# Learning a Binding Surface One Edit at a Time: A Two-Helix Binder on Archaeal Ribonuclease P Protein Component 2

Our target is Ribonuclease P protein component 2, from Archaea.

Target sequence: MKEKNSLKPVPPTARGKKRYIQFRLISEKKLDEKIVSSALNRLFLEFFGELGVAERRLWFIGFSPASCKGTVRCSHTAVESVEAALMFLKEVKENKVIPVILRVSGSIKKLKPQLTRRAIFNATGSFHSQN

Starting binder, our first baseline: GEEELEELEELEDEIEEAFIEIFRAIDKAELKADKAGDTEELEKLLELFDKVFDAFDDIMEAIEELIEEAEEELQ

The predicted pose of the binder on its target:
């Protein structure tokens, strides 16, 4: 399934952007961080395998038992597949859960990001100087 | 040039690490408030987490834009 990109020069942006997916687990009981982390690791390995997890740069950031909210990091190209996998988490150590995606960092729709940047640049005349 | 890009990428990593530490500290405070039955403090901490996450999202987006601009200048 991996695309063969070895014949092209690697562009400067090949390092890849990171995205942070915030989710909530609706559950009758509070869930400990360690059991959530373990369940997610098992889920991701079942869905993607070791290579797929590495390619997606998956990393568990944290989970709050008080709010049942957690965060995982992944490559920007992996967001949809990781969100889909998260929706299959039905149980954490014998506790039924309903996962809910709350937000994704950098979630501004980029239907036409070049146009959006061009429009801002043209309107201000110095888009990158505002950073 | 290339040194500027590397410095920006290192800055991004350092900022990410700092924010992750902050998120974990808030998570710990939330658990402490919850165990103490301090619902007012818990609510404030939940709101704080969301505000910190918003700031993180904005800062990371800004750094990513600077990195993208630096990469374009090298082409």
């Amino acid at each position: 399934m991996k695309e063969k990109n070895s014949l092209k020069p690697v562009p400067p942006t090949a390092r890849g952007k990171k995205r942070y997916i915030q989710f909530r687990l609706i559950s009758e009981k509070k869930l400990d961080e360690k059991i959530v982390s373990s369940a997610l690791n098992r889920l991701f390995l079942e869905f993607f395998g070791e290579l797929g997890v590495a390619e997606r740069r998956l990393w568990f950031i944290g989970f709050s038992p008080a709010s049942c909210k957690g965060t995982v990091r992944c490559s920007h190209t992996a967001v949809e597949s990781v969100e889909a996998a998260l929706m299959f988490l039905k149980e954490v150590k014998e506790n039924k859960v309903i996962p809910v995606i709350l937000r994704v960092s950098g979630s501004i729709k980029k239907l036409k990001p070049q146009l959006t940047r061009r429009a801002i640049f043209n309107a201000t005349g110095s888009f990158h100087s505002q950073n | 040039g290339e040194e500027e890009l590397e410095e920006l990428e290192e800055l991004e990593d350092e900022i990410e690490e700092a924010f992750i530490e902050i998120f974990r500290a808030i998570d710990k405070a939330e658990l402490k408030a919850d165990k103490a039955g301090d619902t007012e403090e818990l609510e404030k901490l939940l709101e704080l987490f969301d505000k910190v996450f918003d700031a993180f999202d904005d800062i990371m987006e800004a750094i990513e834009e600077l990195i993208e601009e630096a990469e374009e200048e090298l082409q």

Nobody has measured affinity for any of these designs: the structures and the verdicts on binding are all computed predictions.

## 1. Isoleucine 20 to lysine

Isoleucine 20 to lysine, and its predicted consequence for complex formation with the target: a large loss. The baseline stays as it is. Residue 20 sits in the binder's first helix, where Ile20 packs against the target's Ile61. Lys20 still lies against Ile61, so the contact survives in name, but its character changes. The likely reason is that a charged side chain is a poor partner for a greasy one. The pose also shifts: the binder's Asp57 loses its salt bridge with the target's Arg103, while Asp50 gains one with Lys69. That new ion pair does not appear to make up the difference.

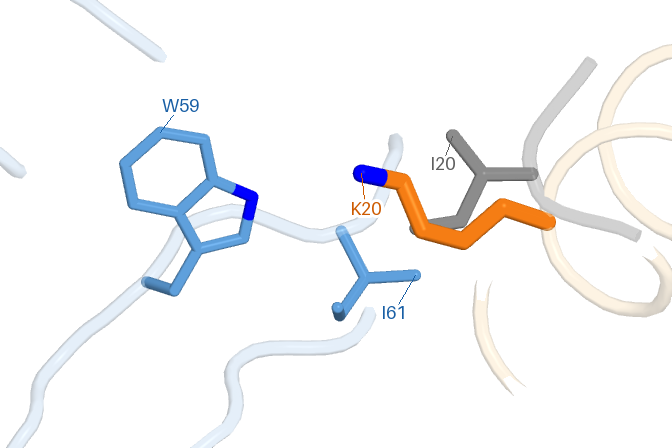
Isoleucine 20 to lysine on the binder, old side chain in gray and new one in orange, with the target's Trp59 and Ile61 in blue. The close-ups each come from a single predicted structure, whose polar contacts are dashed; the text counts only contacts that most of the models share.

## 2. Aspartate 54 to threonine

Carrying aspartate 54 to threonine, the binder is predicted to be essentially unchanged in binding relative to the baseline, which we keep. Residue 54 is in the second helix. In the baseline, Asp54 makes a salt bridge with the target's Arg103. Thr54 has no charge to offer, but it is polar and keeps a hydrogen bond to that same arginine. Elsewhere, as the pose shifts, the binder's Glu9 loses its salt bridge with Arg15, and Asp57 loses its own with Arg103. The prediction tolerates all of this, perhaps because the new side chain still satisfies Arg103 in part.

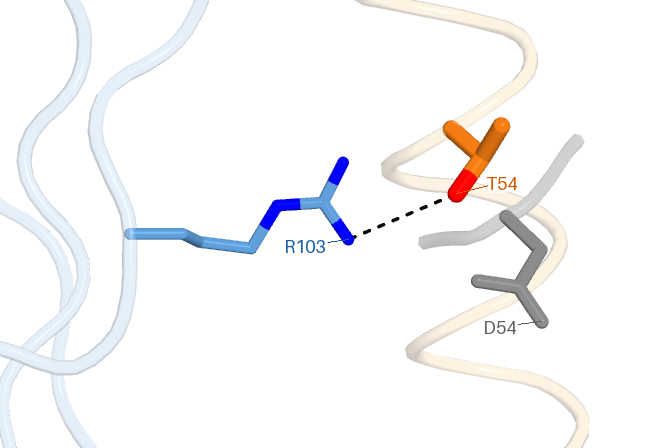
Aspartate 54 to threonine on the binder, beside the target's Arg103.

## 3. Leucine 42 to phenylalanine

With leucine 42 to phenylalanine, the binder is probably a stronger binder than the baseline, by a clear margin. This mutant becomes the new baseline. Residue 42 lies in the second helix. Leu42 makes only marginal contact with the target's Ala66, whereas Phe42 packs against both Ala66 and Ser67. The edit stands alone, so the predicted gain belongs to it. A plausible reason is size: the larger aromatic side chain reaches a surface that leucine hardly meets. The pose moves too, and Asp13 on the binder gives up a salt bridge with Arg15, a loss the gain evidently outweighs.

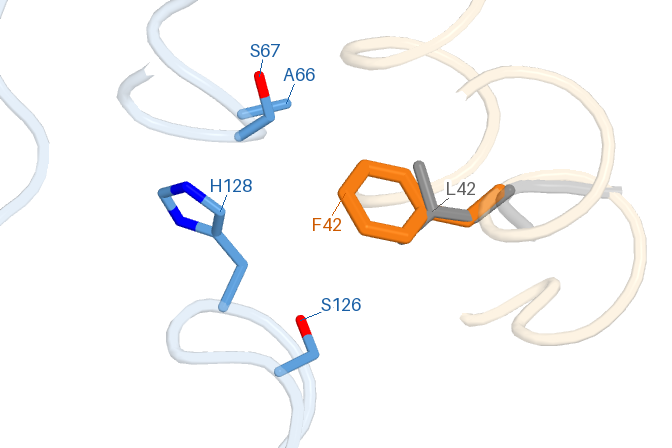
Leucine 42 to phenylalanine, with the old binder laid onto the new pose, near the target's Ala66, Ser67, Ser126 and His128.

## 4. Aspartate 34 to threonine

Computationally, the binder carrying aspartate 34 to threonine binds about as well as the baseline, which therefore stays. Asp34 sits in the first helix, forming a salt bridge with the target's Lys30 and packing against Ala66. Thr34 is uncharged and has only faint contact with either residue. So a visible ion pair disappears, the pose shifts, and the predicted binding hardly responds. The inference is modest: this particular charge pairing seems to contribute little overall.

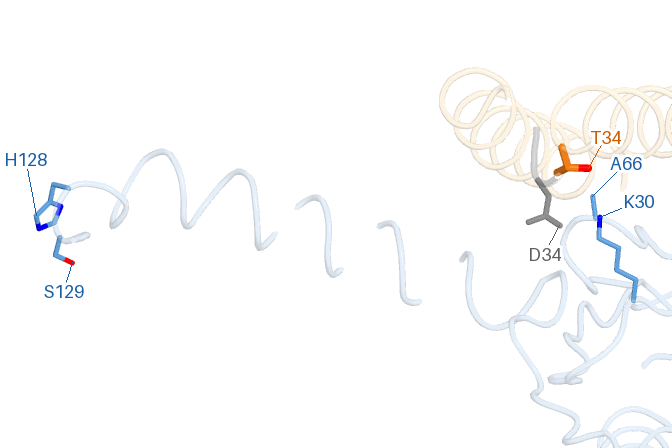
Aspartate 34 to threonine on the binder, with the target's Lys30, Ala66, His128 and Ser129.

## 5. Glutamate 30 to tyrosine, phenylalanine 42 to leucine

Swapped into the baseline together, glutamate 30 to tyrosine and phenylalanine 42 to leucine are predicted to impair binding severely. The baseline is retained. In it, Glu30 on the first helix hydrogen-bonds to the target's Ser64 and Ser67, and Phe42 on the second packs against Ala66 and Ser67. For the double mutant the modelled complex is too uncertain to read contacts from.

The second edit simply restores the leucine we had before mutant 3, and that leucine was plainly, not drastically, worse. The size of this drop therefore points some suspicion at Tyr30, which lacks glutamate's charge and is much bulkier. Without that edit on its own, it remains a suspicion.

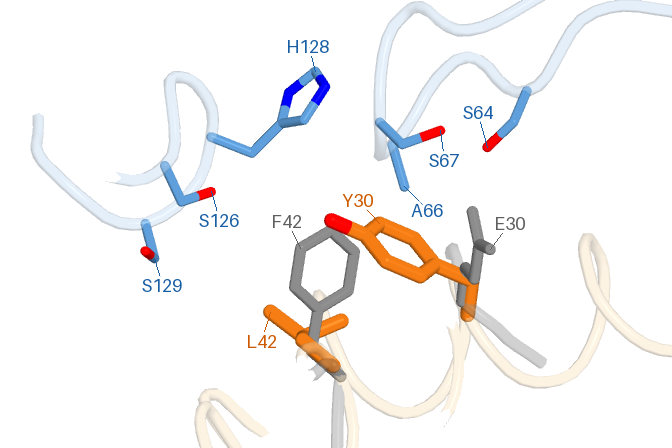
Glutamate 30 to tyrosine and phenylalanine 42 to leucine, with the mutant laid onto the earlier pose, near the target's Ser64, Ala66, Ser67 and Ser126.

## 6. Phenylalanine 49 to leucine

Phenylalanine 49 to leucine, and its predicted consequence for complex formation: a large loss. The baseline holds. Phe49, in the second helix, only grazes the target's Gln22 and Thr71. Leu49 only grazes Gln22 and Lys69. Those direct contacts are too slight to explain so big an effect.

The surroundings change more. The binder's Phe53 leaves Tyr20 and Ser105 and packs on Gln22 instead. New salt bridges appear from Asp13 to Arg15 and from Asp58 to Lys109, yet they do not rescue the prediction. Perhaps the smaller, non-aromatic side chain no longer supports its neighbors in the same way.

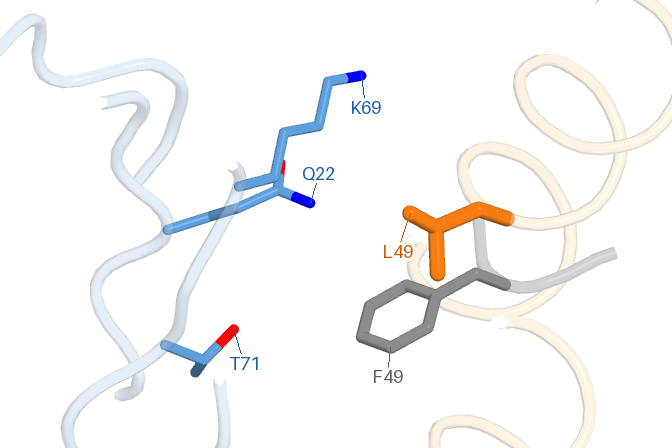
Phenylalanine 49 to leucine on the binder, with the target's Gln22, Lys69 and Thr71.

## 7. Glutamate 2 to isoleucine, glutamate 9 to tyrosine

Carrying glutamate 2 to isoleucine and glutamate 9 to tyrosine, the binder is, relative to the baseline, clearly improved in predicted binding. It becomes the new baseline. Both residues are in the first helix. Position 2 has no lasting contact with the target before or after. Position 9 is different: Glu9 has only marginal contact with Thr13 and Ala14, while the side chain of Tyr9 hydrogen-bonds to the backbone of Thr13 and packs against Arg15.

In the shifted pose, the binder's Glu12 and Asp13 both form salt bridges with Arg15, and Asp58 forms one with Lys110. Tyrosine can offer both an aromatic face and a polar group, which may suit this stretch. Still, the edits arrive together, so neither can claim the gain.

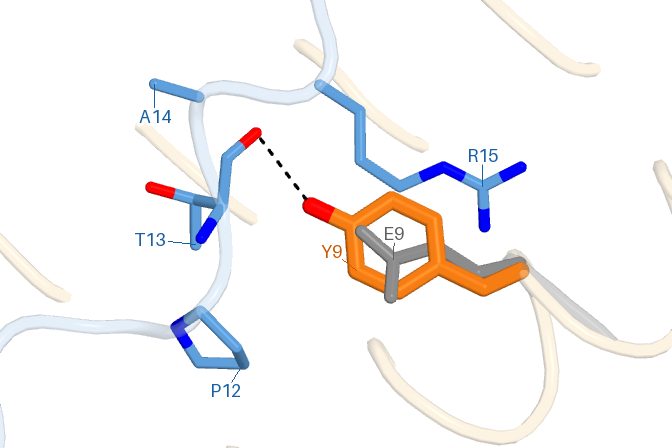
Glutamate 9 to tyrosine, with the old binder laid onto the new pose, near the target's Pro12, Thr13, Ala14 and Arg15.

## 8. Tyrosine 9 to glutamate, aspartate 57 to phenylalanine

With tyrosine 9 to glutamate and aspartate 57 to phenylalanine, the binder is probably weaker than the baseline, which carries on. On the first helix, Glu9 is back to slight contact with Pro12 and Arg15. On the second, Asp57 had packed on Ser105, hydrogen-bonded to the backbone of Gly106 and paired with Lys110. Phe57 instead packs against Tyr20, Gln22, Arg103, Val104 and Ser105.

That is a longer list of neighbors and a worse prediction. The binder settles into a different pose, and phenylalanine cannot replace aspartate's charge or hydrogen bonding. How the loss divides between the two edits is unknown.

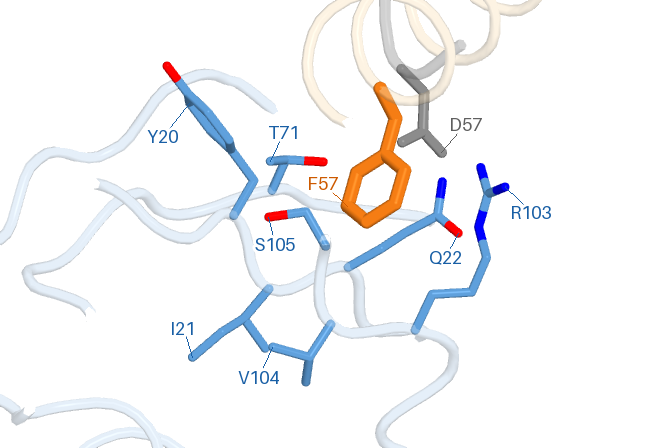
Aspartate 57 to phenylalanine, with the old binder laid onto the new pose, near the target's Tyr20, Gln22, Arg103, Val104 and Ser105.

## 9. Glutamate 65 to lysine, glutamate 68 to glutamine

Computationally, the binder carrying glutamate 65 to lysine and glutamate 68 to glutamine binds comparably to the baseline, and nothing is carried forward. Both positions are in the second helix. Residue 65 has no steady target contact in either form. Glu68 makes a salt bridge with the target's Lys17; neutral Gln68 only brushes it. The pair is predicted to be tolerated, so this salt bridge does not look decisive, though one edit could be masking the other.

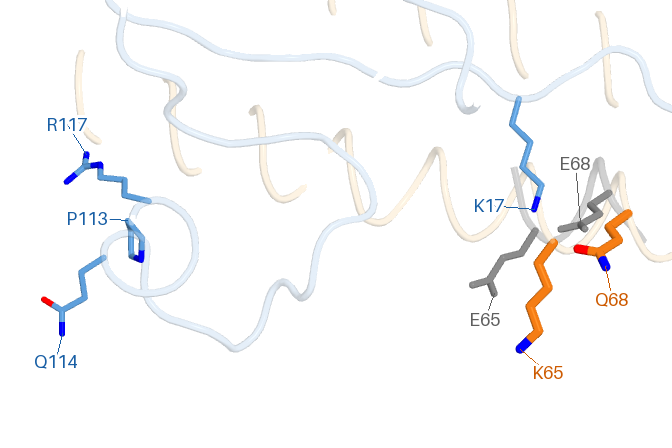
Glutamate 65 to lysine and glutamate 68 to glutamine on the binder, with the target's Lys17, Pro113, Gln114 and Arg117.

## 10. Glutamate 7 to alanine

Swapped into the baseline, glutamate 7 to alanine is not predicted to alter binding appreciably. The baseline stays. Residue 7 is in the first helix and has no steady contact with the target, whether glutamate or alanine. Removing a charge that meets nothing would be expected to matter little. The one recorded difference lies far along the chain, where the binder's Asp58 loses its salt bridge with Lys110, apparently at little cost.

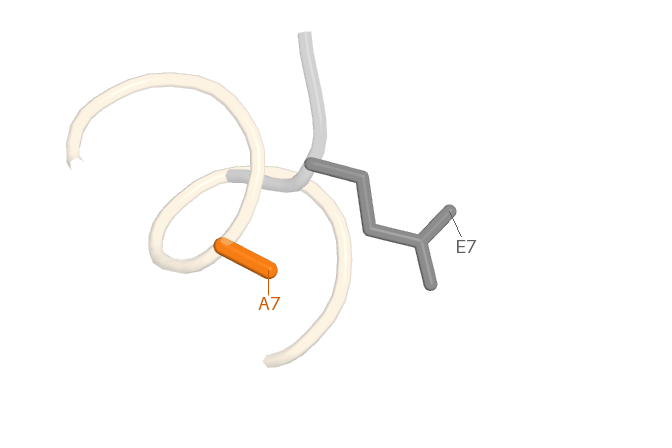
Glutamate 7 to alanine on the binder, with no target residue close enough to be drawn.

## 11. Aspartate 50 to tryptophan, phenylalanine 53 to serine

Aspartate 50 to tryptophan with phenylalanine 53 to serine, and the predicted consequence for complex formation: a loss. The baseline remains. Both edits are in the second helix. Asp50 is only in slight contact with Gln22 and Arg103; Trp50 packs on both, and on Leu102. Phe53 packs on Tyr20, Arg103 and Ser105; Ser53 exchanges that for a hydrogen bond to Gln22 and one from its own backbone to Arg103.

Other contacts appear as the pose shifts, including a salt bridge from the binder's Glu30 to Lys69, while Asp58 loses its pairing with Lys110. One reading is that small, polar serine cannot replace phenylalanine's broad nonpolar surface. But tryptophan changes at the same time, so the blame stays shared.

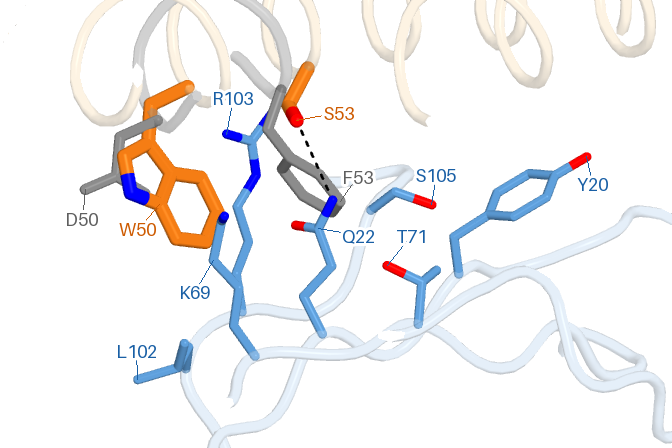
Aspartate 50 to tryptophan and phenylalanine 53 to serine on the binder, with the target's Tyr20, Gln22, Lys69, Leu102 and Arg103.

## 12. Leucine 31 to threonine

Carrying leucine 31 to threonine, the binder is predicted to be much the same as the baseline, which we keep. Leu31, in the first helix, barely meets the target's Ala66. Thr31 has equally light contact with Pro65 and Ala66. The binder's Asp58 trades one lysine for another, Lys110 for Lys109. With so little contact at stake, the loss of some nonpolar surface here seems affordable.

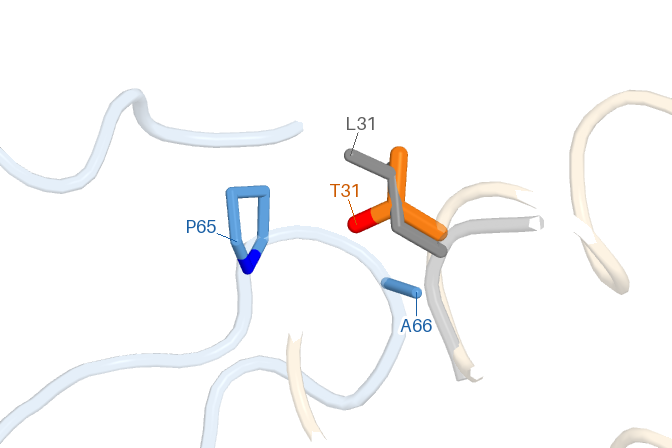
Leucine 31 to threonine on the binder, with the target's Pro65 and Ala66.

## 13. Glutamate 71 to lysine, leucine 74 to methionine

With glutamate 71 to lysine and leucine 74 to methionine, the binder is probably no different from the baseline, which stands. Both positions are near the end of the second helix. Glu71 has loose contact with Thr13, Ala14 and Arg15. Lys71 packs on Thr13, and its side chain hydrogen-bonds to the backbone of Arg15. Met74 also packs on Thr13, where Leu74 had no steady contact.

The binder's Leu5 and Tyr9 gain packing on Pro12. Against that, three salt bridges go: Glu12 with Arg15, Asp58 with Lys110, and Glu68 with Lys17. Gains and losses may roughly cancel, though the contacts cannot prove it.

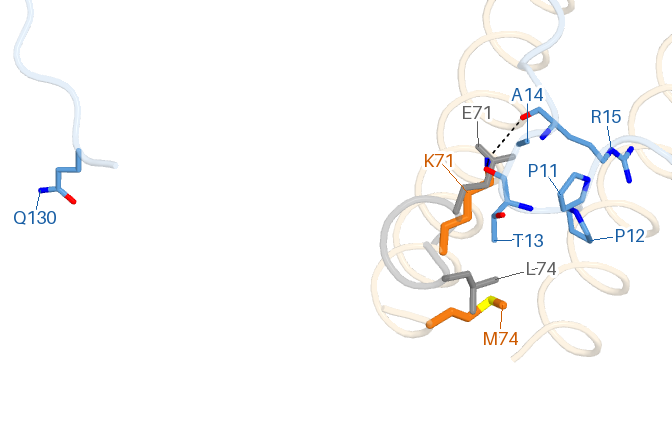
Glutamate 71 to lysine and leucine 74 to methionine on the binder, with the target's Pro12, Thr13, Ala14 and Arg15.

## 14. Glutamate 61 to serine, leucine 66 to alanine

Computationally, the binder carrying glutamate 61 to serine and leucine 66 to alanine binds favorably compared with the baseline, and it takes over as the new one. Both residues are in the second helix, and neither has a steady target contact before or after. The pose shifts, and the binder's Asp58 loses its salt bridge with Lys110. Nothing in these contacts explains the predicted improvement, and the two edits cannot be separated.

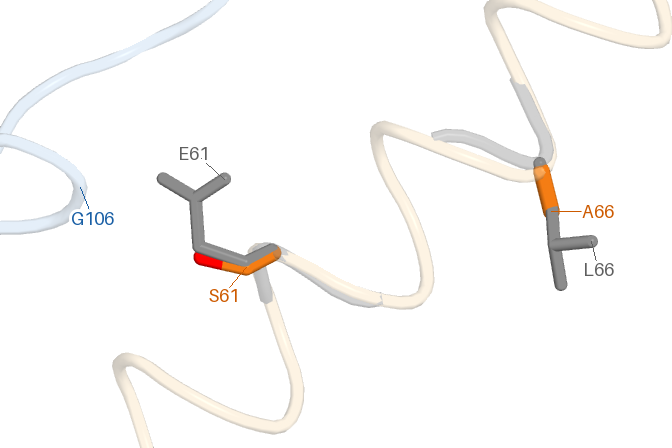
Glutamate 61 to serine and leucine 66 to alanine, with the old binder laid onto the new pose, near the target's Gly106.

## 15. Isoleucine 20 to histidine, glutamate 68 to glutamine

Swapped into the baseline, isoleucine 20 to histidine and glutamate 68 to glutamine are together predicted to impair binding severely. The baseline is kept. On the first helix, His20 still packs on the target's Ile61, as Ile20 does. On the second, Glu68 packs on Lys17 and pairs with its charge, while Gln68 keeps a hydrogen bond to it.

The glutamine edit was tolerated in mutant 9, alongside another edit and on an earlier baseline. That makes His20 the likelier culprit. Like lysine, histidine is more polar than isoleucine, a poorer match for Ile61.

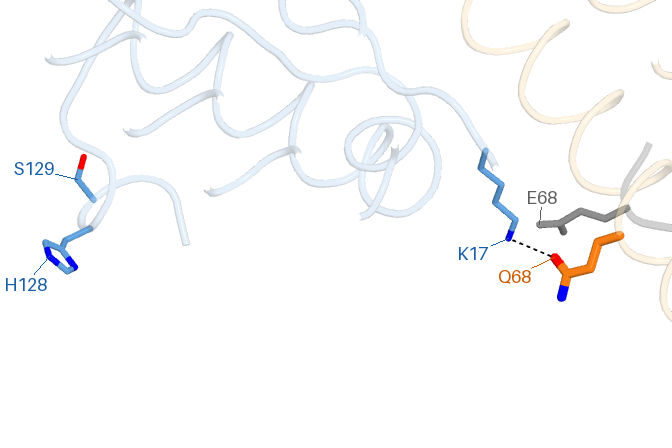
Glutamate 68 to glutamine on the binder, with the target's Lys17, His128 and Ser129.

## 16. Glutamate 7 to alanine

Glutamate 7 to alanine, now on the current baseline, and its predicted consequence for complex formation: no real difference. The baseline stays. Glu7, in the first helix, has no steady contact with the target. Here Ala7 packs against Phe121 in a shifted pose. Alanine is small, so this new nonpolar contact is probably a minor one.

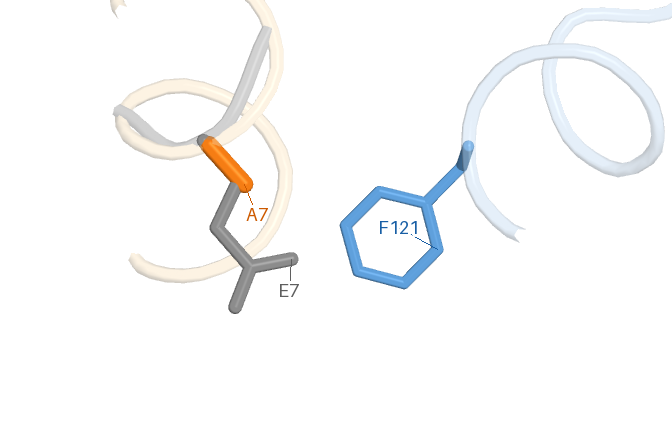
Glutamate 7 to alanine, with the old binder laid onto the new pose, near the target's Phe121.

## 17. Isoleucine 63 to leucine

Carrying isoleucine 63 to leucine, the binder is predicted to be about level with the baseline, which continues. Residue 63 is in the second helix and has no steady target contact as either residue. The two side chains are alike in size and both nonpolar, so a small effect is unsurprising even though the pose shifts.

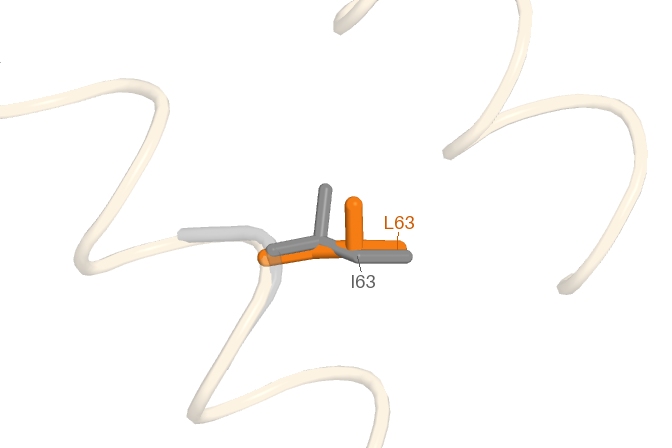
Isoleucine 63 to leucine, with the old binder laid onto the new pose and no target residue close enough to be drawn.

## 18. Phenylalanine 19 to tyrosine, phenylalanine 56 to histidine

With phenylalanine 19 to tyrosine and phenylalanine 56 to histidine, the binder is probably weaker than the baseline, which is retained. Residue 19, in the first helix, has no steady target contact in either form. Residue 56, in the second, packs on the target's Tyr20 both as phenylalanine and as histidine. The binder's Glu16 also gains packing on Arg73.

The contacts alone do not account for the loss. Histidine is smaller and more polar than phenylalanine, which may make it a poorer partner for Tyr20, but Tyr19 could also contribute.

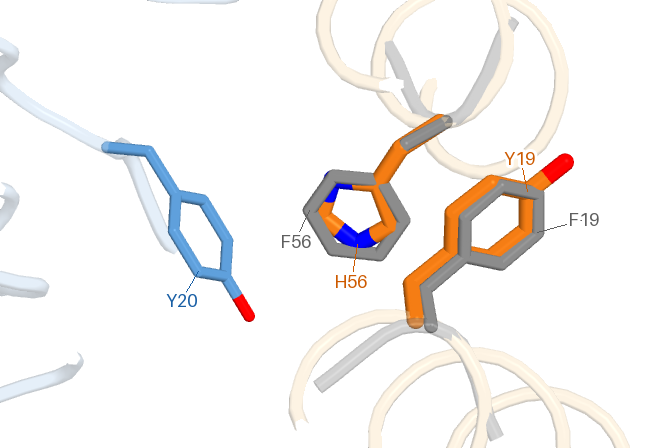
Phenylalanine 19 to tyrosine and phenylalanine 56 to histidine, with the old binder laid onto the new pose, near the target's Tyr20.

## 19. Phenylalanine 56 to histidine, glutamate 71 to lysine

Computationally, the binder carrying phenylalanine 56 to histidine and glutamate 71 to lysine binds unfavorably compared with the baseline, which remains in place. Both edits are in the second helix. His56 again keeps its packing on Tyr20. Glu71 packs on Ala14; Lys71 packs on Thr13 instead and hydrogen-bonds through its side chain to the backbone of Arg15. The binder's Leu5, Glu6 and Tyr9 gain contacts around Pro12 and Thr13, while Glu68 loses its salt bridge with Lys17.

Lys71 was tolerated in mutant 13, with a different partner, and His56 is the edit shared with mutant 18. Suspicion therefore leans toward the histidine, without settling on it.

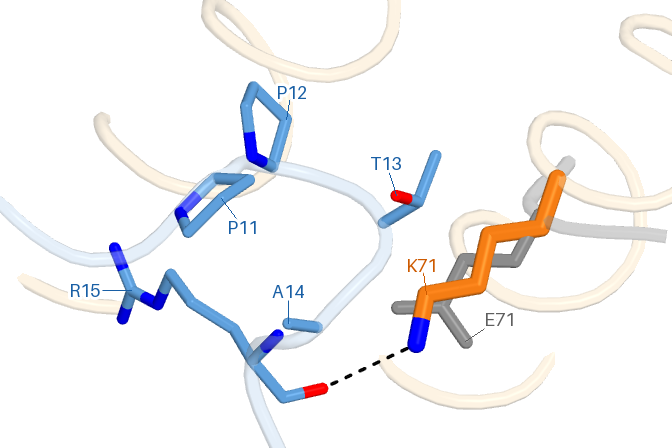
Glutamate 71 to lysine on the binder, with the target's Pro12, Thr13, Ala14 and Arg15.

## The overall best

The best design overall is the baseline set by mutant 14. It differs from the start by Ile2, Tyr9, Phe42, Ser61 and Ala66, and is predicted to bind far better than the starting design.

Final binder sequence: GIEELEELYELEDEIEEAFIEIFRAIDKAELKADKAGDTEEFEKLLELFDKVFDAFDDIMSAIEEAIEEAEEELQ

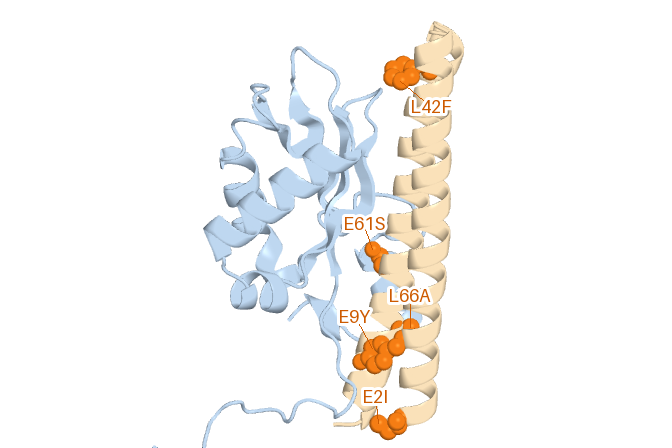
The whole final complex, target in pale blue and binder in pale orange, with the side chains that differ from the start shown as orange spheres.

## What this target wants from a binder

The predictions favor a nonpolar core on the binder, set among acidic side chains. At position 20, facing Ile61, keep isoleucine: lysine alone, and histidine in a pair, both come out far worse while still touching the same residue. At 42, favor phenylalanine, which packs on Ala66 and Ser67 and earns its gain alone. At 49, keep phenylalanine too, though its light contacts don't reveal why.

Phenylalanine also looks right at 53 and 56, around Tyr20, but the evidence there comes only from paired edits. Tyrosine at 9, beside Arg15, is likewise promising rather than proven.

Around this core the target is rich in lysine and arginine. In the final model, Glu12, Asp13, Glu16, Asp54 and Glu68 pair with Arg15, Lys18, Arg73, Arg103 and Lys17 between them, so acidic side chains suit the rim. Yet single pairings look replaceable: losing the charge at 34 or 54 changes little, and glutamine at 68 is tolerated in one pair.

What should be avoided? Above all, polar or charged replacements at 20. Be wary, too, of trading the acids at 30, 50 and 57 for large aromatics; each such trade sits in a losing pair, so the warning is provisional. Phe57 and Trp50 both gain neighbors in mutants that are predicted to lose, so counting contacts is not enough.

Finally, positions away from the interface deserve attention. Position 7 tolerates alanine and 63 tolerates leucine, while Ser61 and Ala66 together bring a predicted gain that the contacts cannot explain.